The binder covers a mostly looped surface of the cysteine-rich CPCC domain-containing protein from Tenericutes bacterium ADurb.BinA124, along with the end of a helix. It is an antibody Fv, with each chain numbered sequentially. All structures here are modelled, and every effect on binding is an estimate that no experiment has checked.

Target: MEEQRIKDGMKECMVCHNFTLPKKSKFEICEICKWQNDEVAHDNPDEPSGGPNEMSLNEARKAWREGRPIK

Starting design: VH: QVKLVESGGGVVQPGRSLRLSCEASGFTDEYYLDHWVRQAPGKGLEWVAVIFRSETLKYYADSVKGRFTISRDNSKNTVFMQMDSLRAEDTAVYYCHRTGGNPGSPVDYWGQGTLVTVSS VL: DIQMTQSPSTLSASVGDRVTITCRASQFIEGFLAWYQQKPGKAPKLLIYKASTLQSGVPSRFSGSGSETHFTLTISSLQPDDVATYYCQEYFLIPTTFGQGTKVEIK

In silico complex, binder last:
């Protein structure tokens, strides 16, 4: 299981790996890549969570690397 | 039509402060990030700070953390950098640099720079 | 922070020569690498982004390649207008990092 890191009071976005989320984020949107934080998606990275994002975590990571919008 | 213009540079003594401005004009509603990038005379480019469109998310290079503050007034399309406790090593041309929000965006605009000289 | 090591520092070549500049990252940056050209007294100009995508308006003699941690900028046939200093920049993580620069001169 990949864990969200904390640095300088900010939480890691699981798509772009920058520290863009509030430390206690549950559903905040990463301002860099627009992924909405979602623990269910983190736990099941190849499956859409049924939560705020249409994409699975790994689909979002691929879209980000390719310069496509994350949904 | 798209233009970034820096101002506020000058000559100051160590320990003093300066406030830089970067006024943006001609931009569309495209998402962007604003950076400050500096270049000491005869030296390379050094990234200094970034502010996101929301005005609350900000990051700084270690060399300026605690001394410089980036801010933005979106109603005036202006980015600022308050530079406190200036040191000789802060002497540089300071560029305003606007980039897009994702790695596939071709958005890349620079101002012409404003010179800051910190000397005794 | 990611460190970018650019080489060579200075490069002298003749008009028409193939020129290669390299940039190495201290960790994987997933191709999030840009190349800039800067002429004296001017702001930098973006040449290439995403390691290999040519910016609009940039001559096709410029190309970028590489992946993971090793990246190159190639000028296939050096022209007088290409005398400048070239910088790589990673923009994978914040803080972003520029290389130290490569000054390209004509012999």
């Amino acid at each position: 299981m990949e864990e969200q890191r904390i640095k300088d009071g900010m939480k890691e976005c699981m798509v772009c790996h920058n520290f863009t989320l509030p430390k206690k984020s549950k559903f905040e949107i990463c301002e860099i890549c627009k992924w909405q934080n979602d623990e269910v998606a983190h736990d099941n990275p190849d499956e859409p969570s049924g939560g705020p994002n249409e994409m699975s975590l790994n689909e979002a990571r691929k879209a980000w690397r390719e310069g496509r919008p994350i949904k | 039509q798209v233009k970034l213009v820096e101002s506020g540079g000058g000559v100051v003594q160590p320990g003093r402060s300066l406030r830089l401005s970067c006024e943006a004009s001609g931009f569309t509603d495209e998402y962007y990030l604003d950076h400050w990038v500096r270049q000491a005379p005869g030296k390379g480019l050094e990234w200094v700070a970034v502010i996101f469109r929301s005005e609350t998310l900000k990051y700084y290079a270690d060399s300026v953390k605690g001394r410089f503050t980036i801010s933005r007034d979106n109603s005036k399309n202006t980015v600022f950098m308050q530079m406190d406790s200036l040191r000789a090593e802060d002497t540089a041309v300071y560029y305003c640099h606007r980039t897009g929000g994702n790695p596939g965006s071709p958005v890349d605009y620079w101002g012409q720079g404003t010179l800051v000289t910190v000397s005794s | 922070d990611i460190q970018m090591t650019q080489s060579p520092s200075t490069l002298s070549a003749s008009v028409g020569d193939r020129v290669t500049i390299t940039c190495r990252a201290s960790q994987f940056i997933e191709g999030f690498l840009a190349w800039y050209q800067q002429k004296p007294g001017k702001a930098p100009k973006l040449l290439i982004y995403k390691a290999s995508t040519l910016q609009s308006g940039v001559p096709s003699r410029f190309s970028g390649s590489g992946s993971e941690t090793h990246f190159t900028l190639t000028i296939s046939s050096l022209q007088p207008d290409d005398v400048a200093t070239y910088y790589c920049q990673e923009y994978f993580l914040i803080p972003t990092t520029f290389g130290q620069g490569t000054k390209v001169e004509i012999k």

## Round 1: CDR-L1 and CDR-L3

Light-chain E30 lies against target R65 and forms a salt bridge with it, while light-chain P95 has no steady target contact. What does E30D/P95E do?

Prediction: The modelled interaction gets stronger, and both mutations enter the current lead. D30 keeps the bridge, E95 grazes target K7, and light-chain D1 gains a salt bridge to K7. Heavy-chain Y59 and N102 gain contacts with target I32 and G67, respectively, though CDR-H2 loses others. Extra negative charge near the lysine may help, but this round cannot separate the mutations.

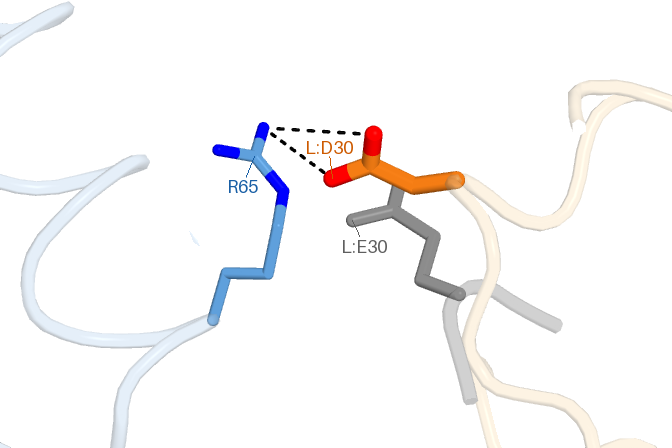
Light-chain E30D beside target R65, with the old side chain gray, the new one orange and target residues blue. Dashes in these pictures mark polar contacts in a single prediction; the text counts only contacts that most of the models share.

## Round 2: CDR-H1

Heavy-chain E30 makes no lasting contact with the target. How does E30D fare?

Prediction: It ranks about level with the current lead, which stays. D30 makes no lasting contact either, so shortening this acid probably changes little.

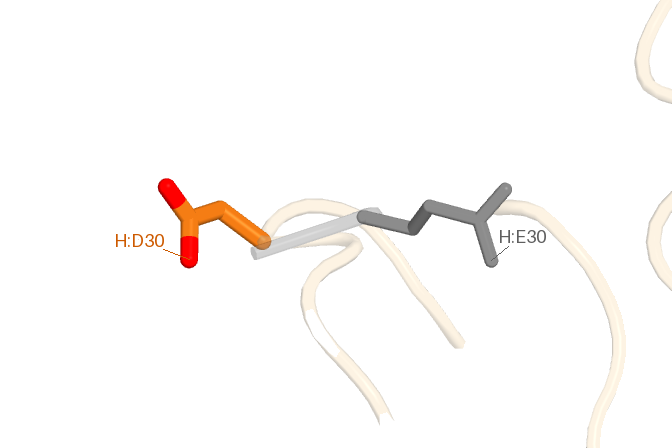
Heavy-chain E30D, with the old binder overlaid on the new pose and no target residue close enough to draw.

## Round 3: CDR-H3 and CDR-L3

Heavy-chain N102 rests against target W64 and G67, and light-chain F92 against target H17. What follows from heavy-chain N102Y with light-chain F92V?

Prediction: The pair scores far below the current lead and is dropped. The complex cannot be placed reliably. Tyrosine may crowd the helix end, or valine may cover too little of H17.

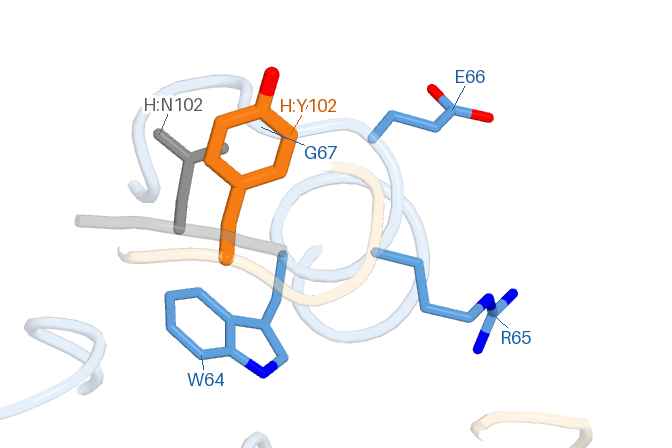
Heavy-chain N102Y near target W64, R65, E66 and G67.

## Round 4: CDR-H2 and CDR-L3

Heavy-chain L57 touches target E31, and light-chain E95 just reaches target K7. What happens with heavy-chain L57R and light-chain E95W?

Prediction: The modelled interaction gets weaker, so neither is kept. The pose is uncertain. Arginine could in principle pair with E31, but losing the acid near K7 may outweigh that.

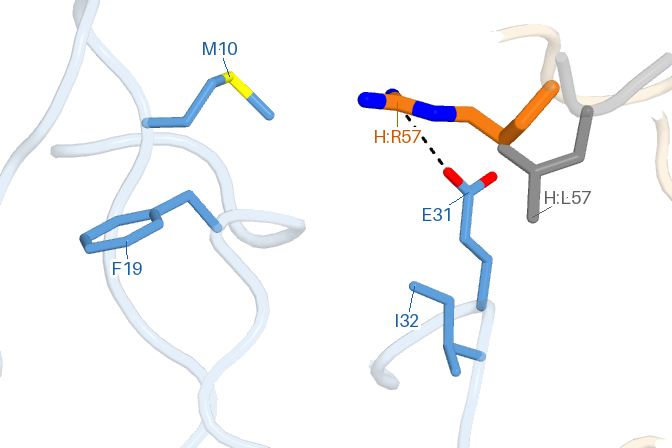
Heavy-chain L57R near target M10, F19, E31 and I32.

## Round 5: CDR-H3

Heavy-chain G104 brushes target R65, E66 and G67. What is the effect of G104L?

Prediction: It is predicted to impair binding greatly and is discarded. No dependable pose emerges. The loop runs close to the helix end here, probably leaving too little room for leucine.

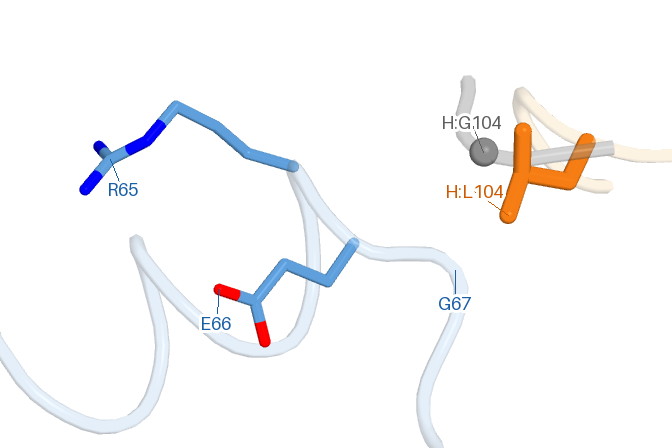
Heavy-chain G104L beside target R65, E66 and G67.

## Round 6: CDR-H2, CDR-H3 and CDR-L1

Heavy-chain L57 touches target E31, heavy-chain N102 meets target W64 and G67, and light-chain D30 pairs with target R65. How does heavy-chain L57W/N102R with light-chain D30G compare?

Prediction: It ranks far worse, leaving the current lead in place, and its geometry is unreliable. Glycine cannot form the salt bridge, and arginine adds positive charge near R65. Either, or the tryptophan's bulk, could be responsible.

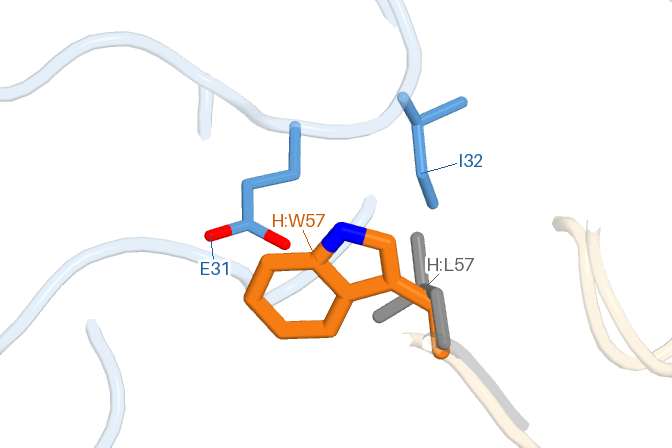
Heavy-chain L57W near target E31 and I32, with the variant overlaid on the earlier pose.

## Round 7: CDR-L3

Light-chain F92 lies against target H17. What comes of F92I?

Prediction: The variant scores above the current lead and replaces it. I92 still touches H17, and its backbone hydrogen-bonds to target N18. Side-chain contact with N18 passes from light-chain I94 to L93, and heavy-chain G104 gains a backbone hydrogen bond with target R65. The smaller hydrophobic residue may let the loops settle more closely.

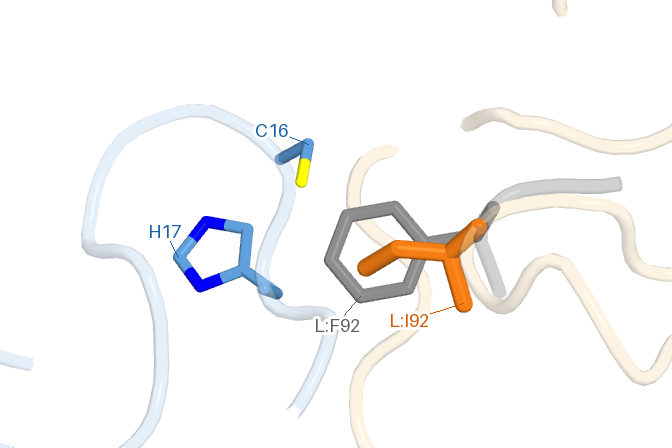
Light-chain F92I beside target C16 and H17.

## Round 8: CDR-H3

Heavy-chain G104 now shares a backbone hydrogen bond with target R65. What does G104A change?

Prediction: It is predicted to improve binding and is carried forward. A104 rests against target E66, and heavy-chain F52 gains contact with target I32, although G104's hydrogen bond and a backbone one between light-chain D30 and R65 disappear. A methyl group seems to fill a space too small for leucine, and may also steady the loop.

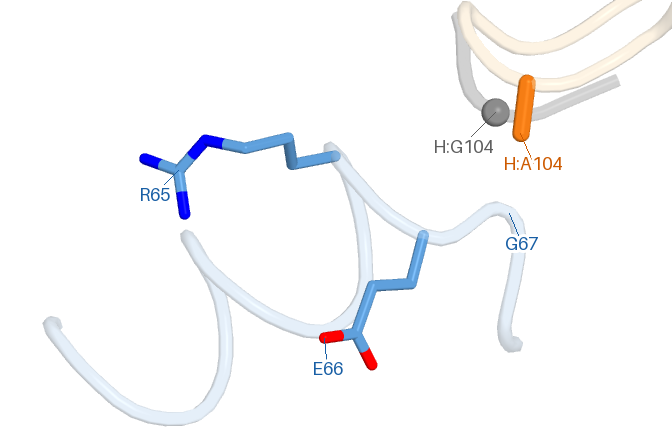
Heavy-chain G104A beside target R65, E66 and G67.

## Round 9: CDR-L3

In the current lead, light-chain E95 forms a salt bridge with target K7. What happens when E95P restores the starting residue?

Prediction: The modelled interaction gets much weaker, so E95 stays. The pose becomes uncertain. Proline removes the charge and restricts the backbone, and this lone mutation suggests that E95 contributed to the gain in round 1.

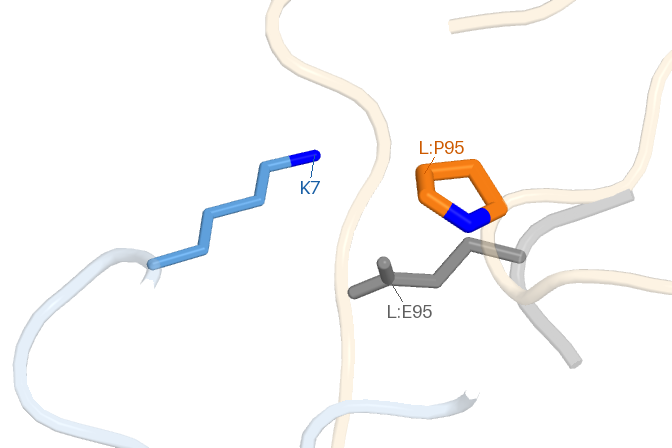
Light-chain E95P near target K7.

## Round 10: CDR-H3

Heavy-chain A104 sits against target E66. How does A104L fare?

Prediction: It scores far below the current lead and is set aside, with no trustworthy placement on the target. As in round 5, leucine appears too large here.

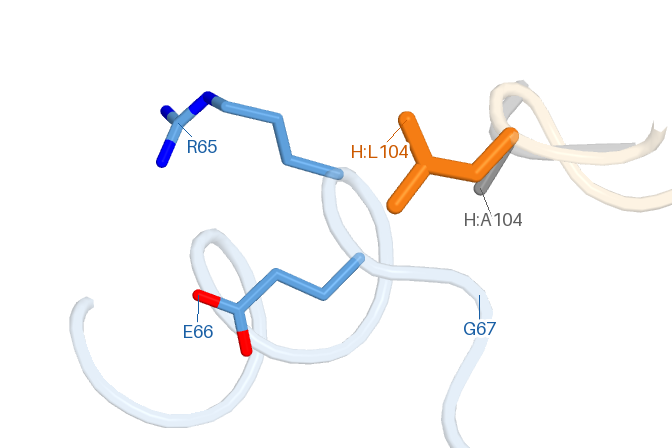
Heavy-chain A104L near target R65, E66 and G67, with the variant overlaid on the earlier pose.

## Round 11: CDR-H3 and CDR-L1

Heavy-chain N102 and P103 both touch target W64, N102 also meets target G67, and light-chain D30 bridges to target R65. What does heavy-chain N102P/P103G with light-chain D30F do?

Prediction: The combination is predicted to impair binding severely and is not kept. Its pose is unresolved. Moving the proline could reshape the loop, while phenylalanine removes the charge facing R65; their shares are unknown.

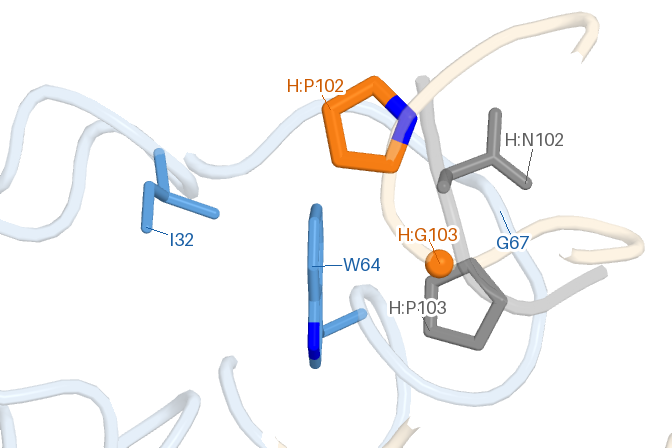
Heavy-chain N102P/P103G near target I32, W64 and G67, with the variant overlaid on the earlier pose.

## Round 12: CDR-H3

Heavy-chain G101 skims target W64, P103 lies against it, and A104 touches target E66. What is the result of G101F/P103L/A104R?

Prediction: The variant ranks far worse, and the current lead holds. F101 reaches target I32 and W64, L103 meets target R65, and R104 touches target G67 and hydrogen-bonds to its backbone. However, position 103 leaves W64, position 104 leaves E66, and heavy-chain N102 loses G67. The larger side chains may displace a loop that already fit.

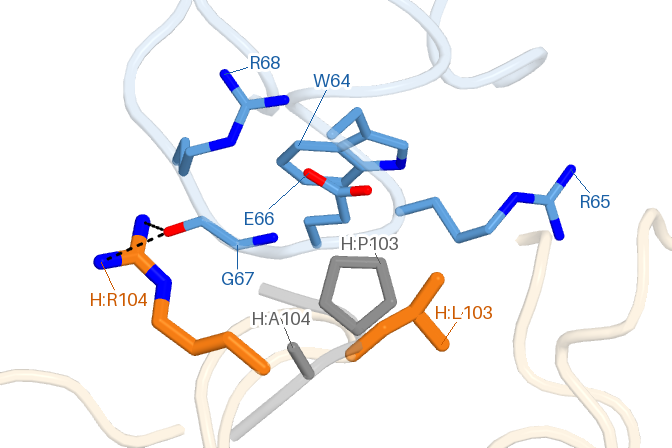
Heavy-chain P103L/A104R near target W64, R65, E66, G67 and R68.

## Round 13: CDR-L2

Light-chain K50 makes only glancing contact with target R65 and E66. How does K50R compare?

Prediction: The modelled interaction is essentially unchanged, and K50 remains. R50 hydrogen-bonds to the backbone of R65, but such a bond may simply replace one to water.

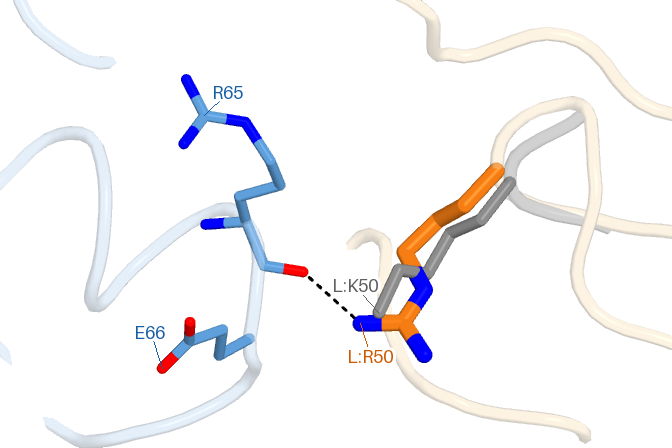
Light-chain K50R beside target R65 and E66.

## Round 14: CDR-H2 and CDR-H3

Heavy-chain L57 and A104 touch target E31 and E66, respectively. What follows from L57D/A104K?

Prediction: The pair scores far below the current lead and is dropped. With the pose in doubt, the causes are guesses: aspartate may repel E31, and lysine may be too large despite the nearby acid.

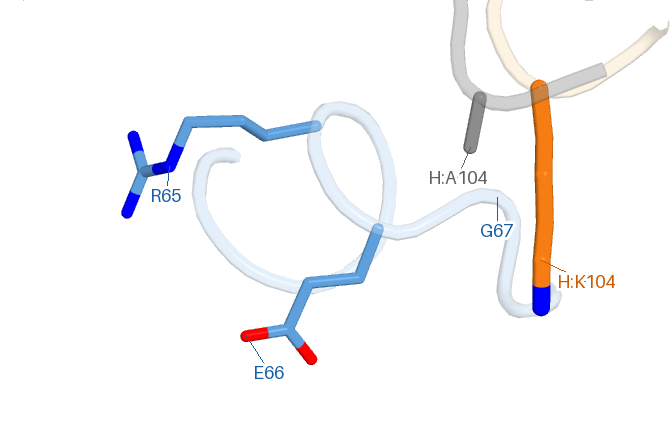
Heavy-chain A104K near target R65, E66 and G67.

## Round 15: CDR-H2 and CDR-H3

Heavy-chain Y59 lightly contacts target T20 and I32, and heavy-chain P103 rests on target W64. What does Y59S/P103S do?

Prediction: The modelled interaction weakens sharply, so neither is retained. Neither serine holds a steady contact, and heavy-chain N102 and A104 lose target G67 and E66. CDR-H2 rearranges around target E31 and I32, gaining a hydrogen bond from S54 to E31, but this apparently cannot replace the rings' nonpolar surface.

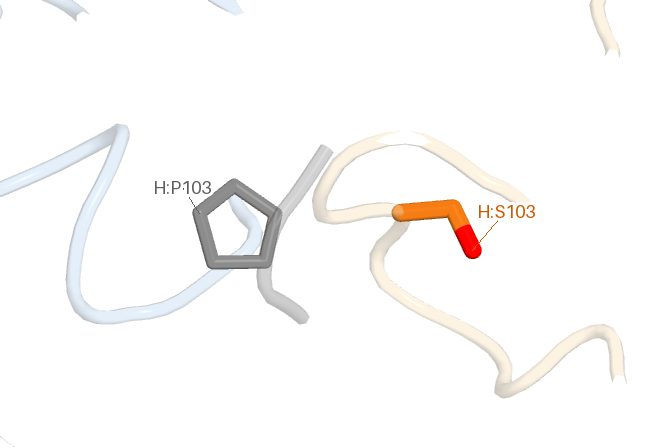
Heavy-chain P103S, with the old binder overlaid on the new pose and no target residue close enough to draw.

## Round 16: CDR-H1, CDR-H2 and CDR-L3

Heavy-chain Y31 has no steady target contact, heavy-chain F52 touches target I32, and light-chain I92 meets target H17 and hydrogen-bonds through its backbone to target N18. How does heavy-chain Y31D/F52L with light-chain I92F fare?

Prediction: It ranks better and becomes the current lead. L52 touches both target E31 and I32, while D31 makes no steady contact. F92 keeps H17 but loses the hydrogen bond, and light-chain L93 shifts from N18 to H17. Heavy-chain L57 gains target T20, and heavy-chain Y59 hydrogen-bonds to the backbone of target F19. A better-seated CDR-H2 is plausible, though no single mutation can take the credit.

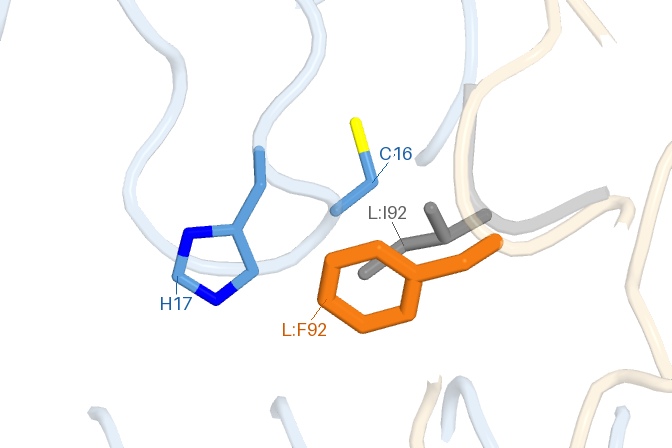
Light-chain I92F beside target C16 and H17.

## The overall best design

The round 16 design ranks far better than the start, with a confidently modelled interface. It carries heavy-chain Y31D/F52L/G104A and light-chain E30D/P95E.

Final design: VH: QVKLVESGGGVVQPGRSLRLSCEASGFTDEDYLDHWVRQAPGKGLEWVAVILRSETLKYYADSVKGRFTISRDNSKNTVFMQMDSLRAEDTAVYYCHRTGGNPASPVDYWGQGTLVTVSS VL: DIQMTQSPSTLSASVGDRVTITCRASQFIDGFLAWYQQKPGKAPKLLIYKASTLQSGVPSRFSGSGSETHFTLTISSLQPDDVATYYCQEYFLIETTFGQGTKVEIK

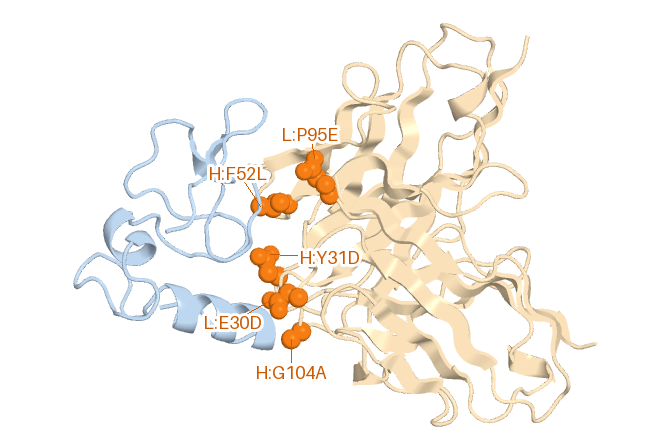
The whole final complex, with the target pale blue, the binder pale orange and side chains that differ from the start as orange spheres.

## What does this target want from a binder?

The predictions favor complementary charges: light-chain E95 and D1 facing target K7, light-chain D30 facing target R65, and heavy-chain K65 facing target D8. Only E95 is tested alone.

At the helix end, they favor a compact CDR-H3, with heavy-chain N102 and P103 against target W64 and a small alanine at 104 against target E66. Light-chain F32 adds an aromatic ring against W64 and R65.

Elsewhere, they favor largely hydrophobic side chains. Heavy-chain L52 and L57 cover the patch formed by target T20, E31 and I32, with heavy-chain Y59 bonding to the F19 backbone. Light-chain 92, either isoleucine or phenylalanine, joins L93 and I94 around target H17 and N18.

The clearest things to avoid are bulk at heavy-chain 104 and a return to proline at light-chain 95. Replacing heavy-chain L57, Y59, N102 or P103, or removing the acid at light-chain 30, also ranks worse, though only in combinations that leave individual effects uncertain.